Researcher: The target is a RimI-like ribosomal protein S18 acetylase from Cytophagales: MNWRIVPYRTEHTESLRLVYQQARQVAFPWIDPVSFRLTDFDAVTREETVLVAVEQATPVGFIAWWPPDNFIHSLFVSPAYIGRGIGKVLLRTCLADIGRPVTLKCKAANQRALQFYYSQGWQFVEQAESPQGAYVLLTYGG

The starting design is a 77-residue minibinder: MAKSKKFLEYEAIARKRFQEGLEKEMSAGDIEDALEELYKKMLGDGLEENKEDYRKLMAELMRKYRDKYPEGSEFSN

Predicted starting complex, target first:
Amino acid sequence: MNWRIVPYRTEHTESLRLVYQQARQVAFPWIDPVSFRLTDFDAVTREETVLVAVEQATPVGFIAWWPPDNFIHSLFVSPAYIGRGIGKVLLRTCLADIGRPVTLKCKAANQRALQFYYSQGWQFVEQAESPQGAYVLLTYGG
Amino acid sequence: MAKSKKFLEYEAIARKRFQEGLEKEMSAGDIEDALEELYKKMLGDGLEENKEDYRKLMAELMRKYRDKYPEGSEFSN
Repeated sequence: MNWRIVPYRTEHTESLRLVYQQARQVAFPWIDPVSFRLTDFDAVTREETVLVAVEQATPVGFIAWWPPDNFIHSLFVSPAYIGRGIGKVLLRTCLADIGRPVTLKCKAANQRALQFYYSQGWQFVEQAESPQGAYVLLTYGG
Repeated sequence: MAKSKKFLEYEAIARKRFQEGLEKEMSAGDIEDALEELYKKMLGDGLEENKEDYRKLMAELMRKYRDKYPEGSEFSN
């Protein structure tokens, strides 16, 4: 295993901006890719707890959560590093630190992510609408 | 330290710009940049004593953005 999970530090920011942009472009092909801005990473992770997957000091994925609500806001892996179990380890590392029950929202069109969460023991709560399409609210440990 | 009338005017402008950003479907980064520009103007008007009040307001607004625009988590194993 060539990668490890570390706390987010400012030297990771440039790489994670790209990871976040590129991962969303791949995951959400129904969304206009120009809408994924590099500074979105900074804006959505501000004040959240962030763990980073690094390979030889290079960030290749991250998970971000909001502890007051036990809410996982973002989990993304660089498209070039898919298929190595990085997302699973990021999620498991977060679940060891976050309170229960945990919730997250997953775009309903992202069937691959939904199947992953169900395989990990997450349970459907509801489907709802948003300006960017339908999402599924999932819960874990509750 | 009570919020001044001048700071309350900045607070109202910030909330209006945030709502306009949502209506224009601006990204999280673009909305936050617009709120930062207003923050800098507030400091230029001598309201440094309100900088923490404004930071809490920005955090409140950007959390509302994240709640309204849930992006979900992408898994890539």

How does it sit?

Modeller: Every structure and binding outcome here is computed, not measured. In the binder's second helix, D30 and E32 form salt bridges with target R37 and R46. In its third helix, R63 rests against target W66 and R66 pairs with target E48. The binder's tail then stretches along the target, making backbone hydrogen bonds with target K105, L75 and the loop around G83.

Researcher: True or false: the E71D, N77R variant would outperform the starting design.

Modeller: False, they are predicted to tie, so neither change stays. In the tail, the shorter D71 adds hydrogen bonds to target Y20 and S74, while R77 loses the asparagine's bonds to target G83, R84 and G85. The effects may cancel.

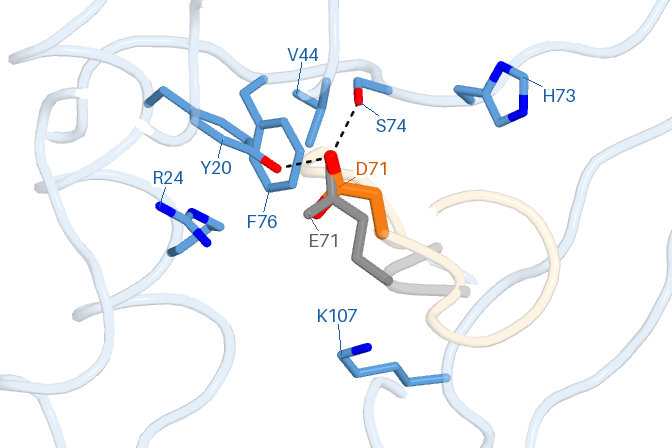
E71D, with the old side chain gray, the new one orange, and target residues including Y20, S74 and F76 blue. Each close-up shows one of several predicted models, with close polar atoms joined by dashes; the discussion ignores those that don't recur across predictions.

Researcher: If we swap in D33E and E74Q, does the binder hold on any differently?

Modeller: Yes, it is predicted to hold on better, and this becomes the working design. In the second helix, D33 only grazes target T39, whereas the longer glutamate reaches it with a hydrogen bond. In the tail, Q74 keeps the packing and the backbone bond to target L75, but drops a bond to target N110. Either change could be responsible.

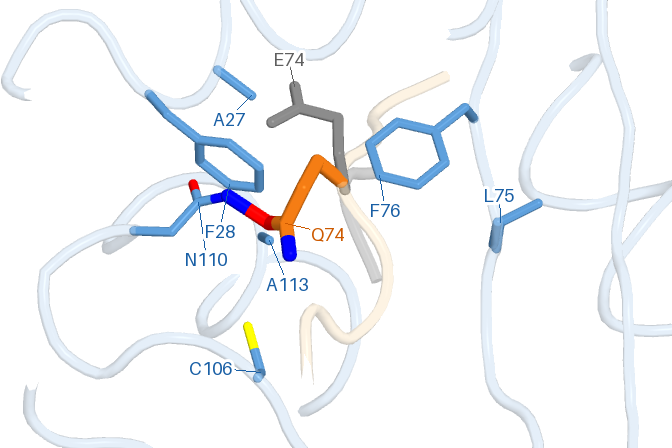
E74Q beside target A27, L75, F76 and N110.

Researcher: Is the F75V variant worth pursuing?

Modeller: Not for binding, which is predicted to be unchanged, so F75 stays. In this model the ring lies against target I82 and R112, and valine settles against target R112, A113 and F116. A smaller hydrophobic group seems sufficient at this tail position.

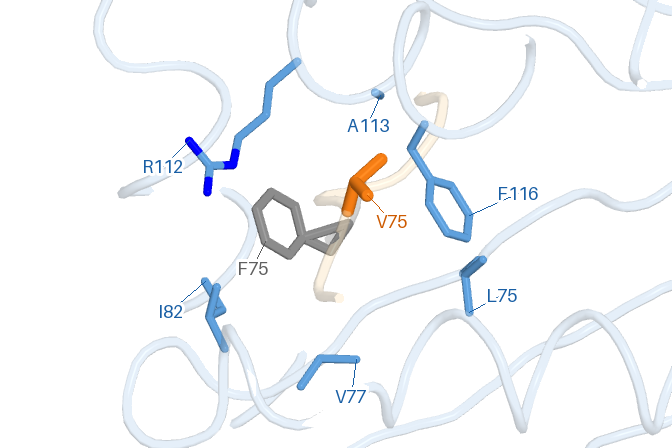
F75V among target I82, R112, A113 and F116.

Researcher: Would the A28S, E33L variant outcompete the working design?

Modeller: No, it is expected to lose badly, with no reliable bound arrangement. In the working design's second helix, A28 sits close to target D40, A43 and V44, and E33 bonds to target T39. Leucine's side chain cannot make that bond, and serine may fit poorly, but their effects cannot be separated.

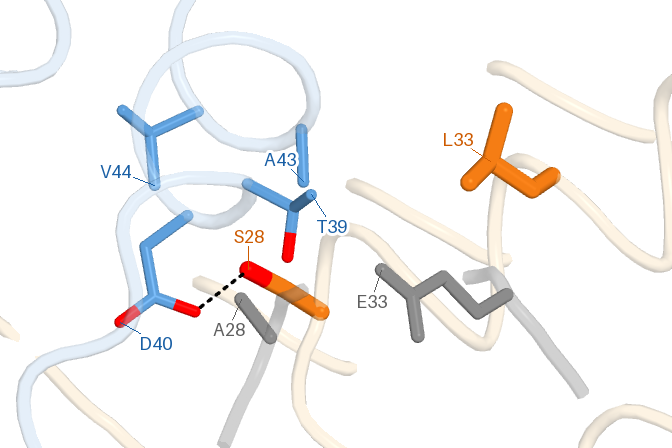
A28S and E33L near target T39, D40, A43 and V44.

Researcher: True or false: the G29D, Y69D variant would outperform the working design.

Modeller: False, its predicted binding is far worse, and its placement is uncertain. The G29 backbone bonds to target D40, so aspartate there could bring both crowding and charge repulsion. Y69D also removes the tail ring that lies on target P131 and Q132. Either could do the damage.

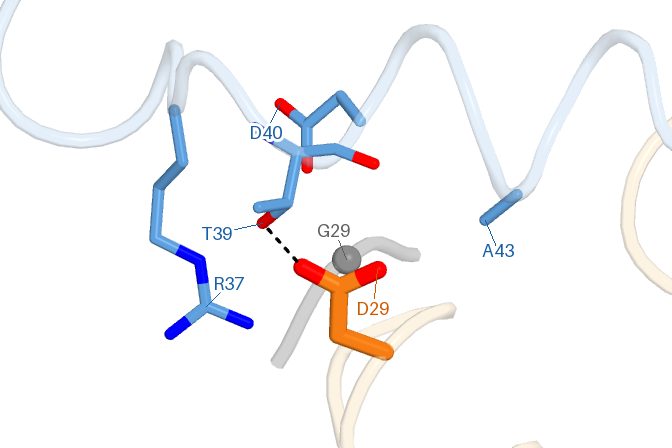
G29D near target R37, T39, D40 and A43.

Researcher: With E32F and R63H swapped in, does the grip change?

Modeller: Yes, the modelled grip weakens. F32 still touches target A43 and R46 but cannot form a salt bridge, though binder E36 picks one up with that arginine. H63 trades a salt bridge with target E47 for hydrogen bonds to target D69 and H73. The new contacts apparently fail to replace the original charge pairs.

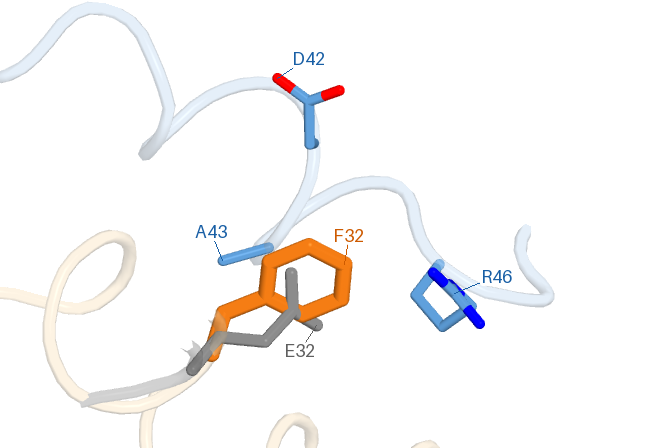
E32F beside target D42, A43 and R46.

Researcher: Is the R66Y, D67Q variant worth pursuing?

Modeller: No, it is predicted to bind far worse, and no dependable complex emerges. R66 lies against target V44 and H73, bonds to the target's A43 backbone and pairs with its E48, while D67 only brushes target K105. A rigid ring may not fit where arginine does, though the glutamine could contribute too.

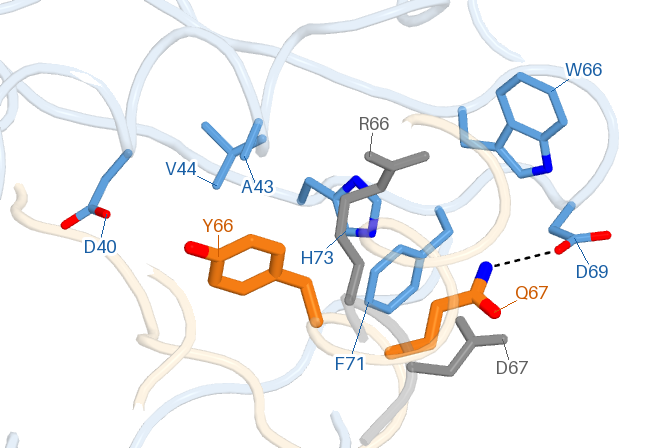
R66Y and D67Q near target A43, V44 and H73.

Researcher: Would the A28S, Q74M variant outcompete the working design?

Modeller: No, it is expected to lose by a wide margin and cannot be placed with confidence. Q74 contacts target A27 and F76 and bonds to target L75 through its backbone, all of which methionine could in principle do. A28S appears in both this and an earlier collapse, making it a suspect, but neither variant isolates it.

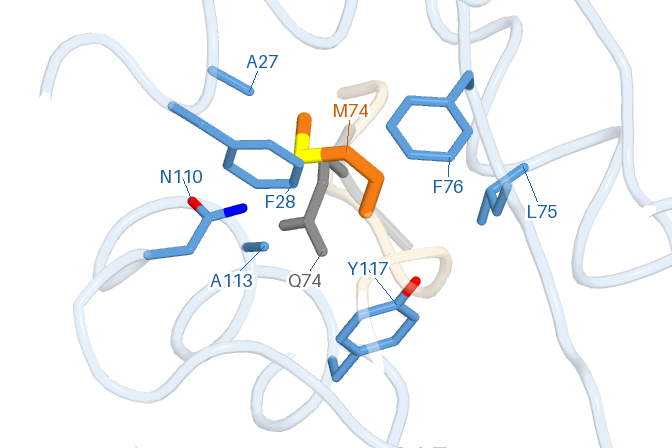
Q74M among target A27, L75 and F76.

Researcher: True or false: the E32Y, Q74E variant would beat the working design.

Modeller: False, it is predicted to underperform. Y32 replaces the salt bridge to target R46 with a hydrogen bond, and E74 shifts from target A27 and F76 to I82. Binder R66 also loses contact with target A43 and V44. Both aromatic replacements at binder position 32 accompany setbacks, suggesting that an acid suits it, although each comes with another change.

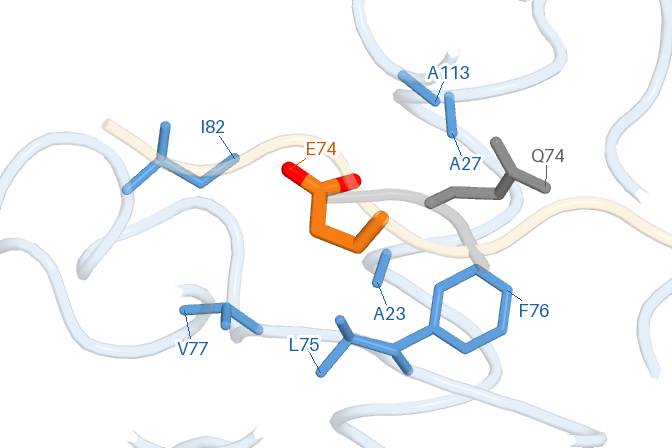
Q74E near target A27, L75, F76 and I82.

Researcher: If we swap in K68G, does the binder hold on differently?

Modeller: Not really; the computed hold is about the same, and K68 stays. At the end of the third helix, lysine leans on target P131, while glycine makes a backbone bond to target S130. Some tail contacts disappear, perhaps offsetting that bond.

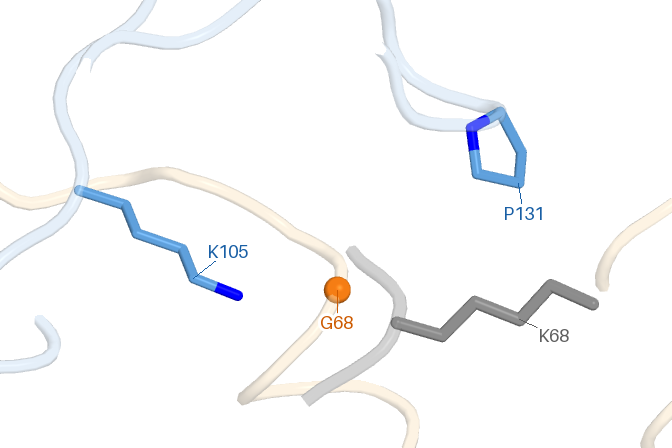
K68G beside target K105 and P131.

Researcher: Is the R66V variant worth pursuing?

Modeller: Yes, it is predicted to bind better and becomes the working design. Valine keeps the packing on target V44 and H73 but gives up the bond to target A43 and the salt bridge to target E48. Binder R63 takes over that bridge, and binder Y65 meets target V44. A compact hydrophobic side chain may let its neighbours settle in a way the bulkier tyrosine might not.

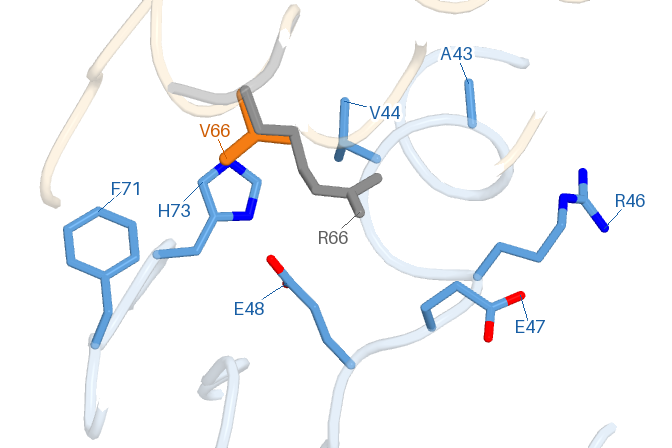
R66V among target A43, V44, E48 and H73.

Researcher: Would the R63N variant outcompete the working design?

Modeller: No, it is expected to lose heavily, with no trustworthy pose. R63 rests on target W66 and now supplies the salt bridge to target E48. Asparagine is short and neutral, so it probably fills neither role, and V66 cannot supply the missing charge.

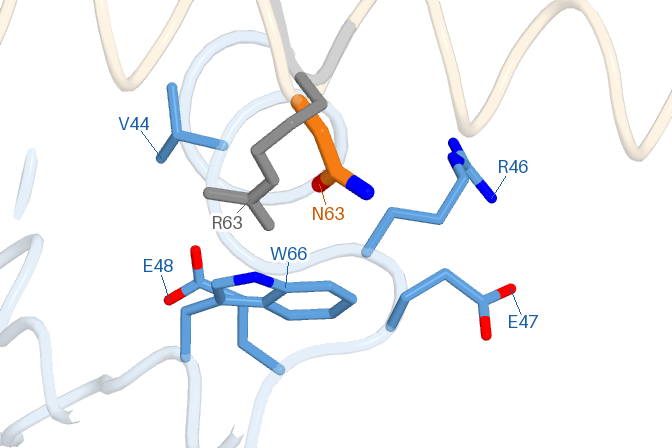
R63N near target E47, E48 and W66.

Researcher: True or false: the E32D, M42E variant would outperform the working design.

Modeller: True, it is predicted to, and both changes carry forward. D32 keeps the contact with target A43 and the salt bridge to target R46. Binder position 42, also in the second helix, has no stable target contact before or after. Binder E33 regains its bond to target T39, and R55 meets target E47. The shorter acid may seat the helix better, but neither change can be credited alone.

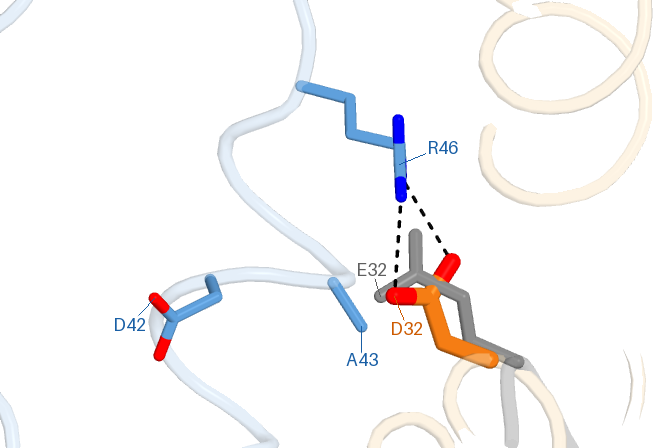
E32D beside target D42, A43 and R46.

Researcher: If we swap in N50H and F75V, is the hold any different?

Modeller: Not really; the predictions are about level, so neither is kept. Binder position 50, in the third helix, makes no lasting target contact with either residue. V75 keeps the ring's contacts with target L75, G87 and F116 while losing A113.

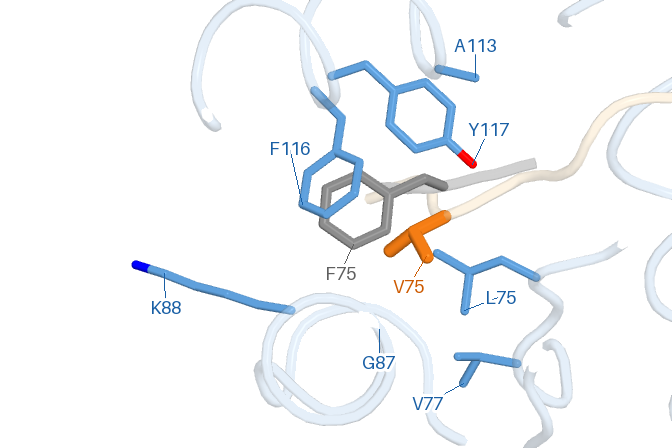
F75V among target L75, G87, A113 and F116.

Researcher: Is the D30K variant worth pursuing?

Modeller: No, it is predicted to bind worse. Lysine still lies against target R37, but the salt bridge is gone. Replacing an attraction with neighbouring positive charges is the likely cost.

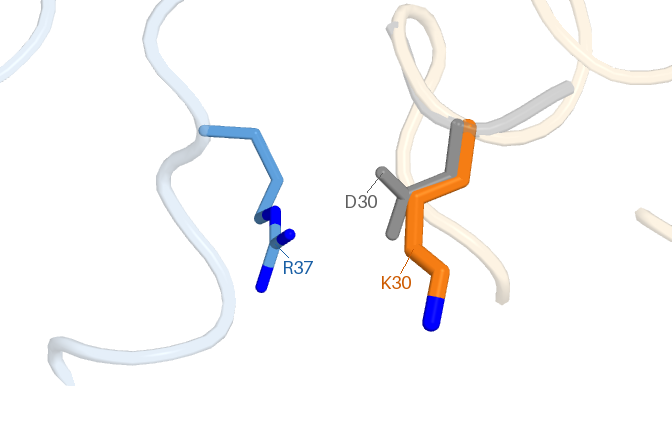
D30K beside target R37.

Researcher: Would the F75A variant outcompete the working design?

Modeller: Plausibly not; they look evenly matched in the predictions, and F75 stays. Alanine still touches target L75 and F116 but loses G87 and A113. The ring's extra packing seems to add little.

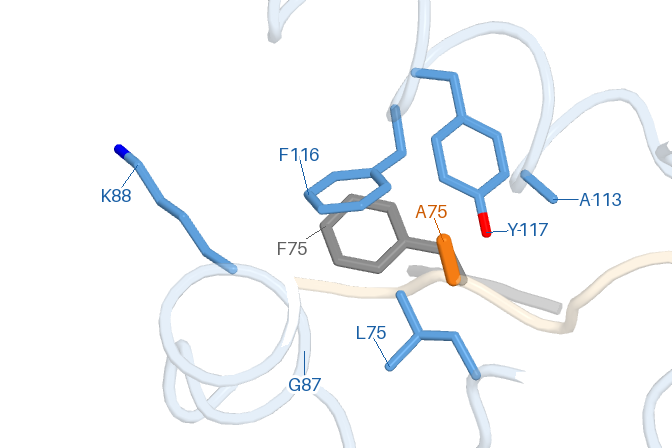
F75A near target L75, G87, A113 and F116.

Researcher: True or false: F75V alone would outperform the current working design.

Modeller: False, the computed result is a tie, so it is not adopted. Like alanine, valine retains target L75 and F116 and lets go of G87 and A113, again suggesting that size matters little here.

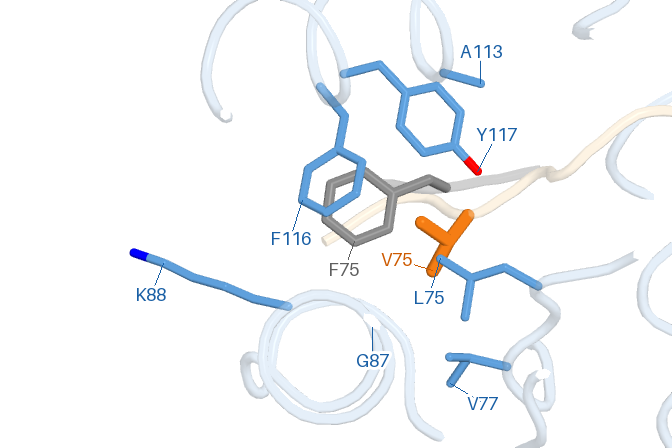
F75V beside target L75, G87, A113 and F116.

Researcher: If we swap in N77Q, does the binder hold on differently?

Modeller: Not really; predicted binding is as before, and N77 stays. Glutamine loses the backbone bonds to target G83 and R84 and merely skims that loop. As N77R also suggests, the bonds at the tail's tip appear dispensable.

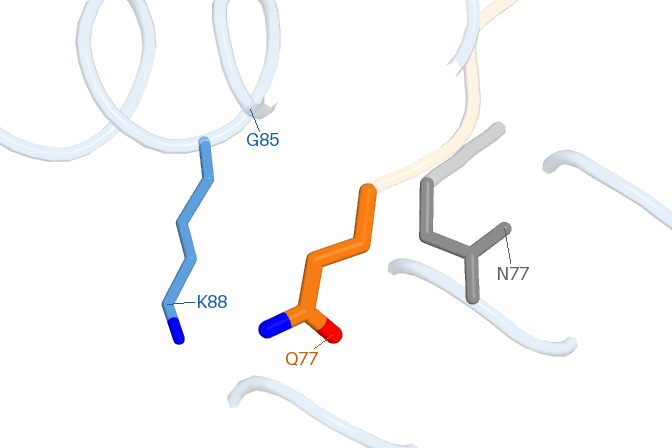
N77Q near target G85 and K88.

Researcher: Which design is best overall?

Modeller: The one carrying E32D, D33E, M42E, R66V and E74Q. Its modelled interface is confident, and it is predicted to bind far better than the start. Its sequence is: MAKSKKFLEYEAIARKRFQEGLEKEMSAGDIDEALEELYKKELGDGLEENKEDYRKLMAELMRKYVDKYPEGSQFSN

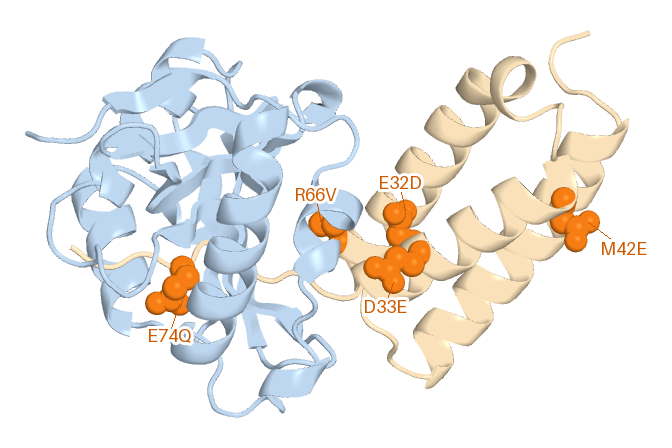
The whole final complex, with the target pale blue, the binder pale orange and side chains that differ from the start as orange spheres.

Researcher: What does this target want from a binder?

Modeller: The predictions favor matched charges on the helices: acids at binder positions 30 and 32 facing target R37 and R46, and arginine at 63 reaching target E48 and W66. They also favor compact, hydrophobic valine at binder position 66, against target V44 and H73. Glutamate at 33, reaching target T39, and glutamine at 74 are supported only as a pair, as are D32 and E42.

The binder's tail lies along the target through Y69, P70, E71 and Q74. Further along, position 75 accepts phenylalanine, valine or alanine, and position 77 can lose its backbone bonds with little predicted effect.

The predictions argue against lysine at binder position 30 and asparagine at 63. With less certainty, because the changes come in pairs, they also disfavor serine at 28, aspartate at 29 or 69, leucine at 33, and aromatic rings at 32 or 66.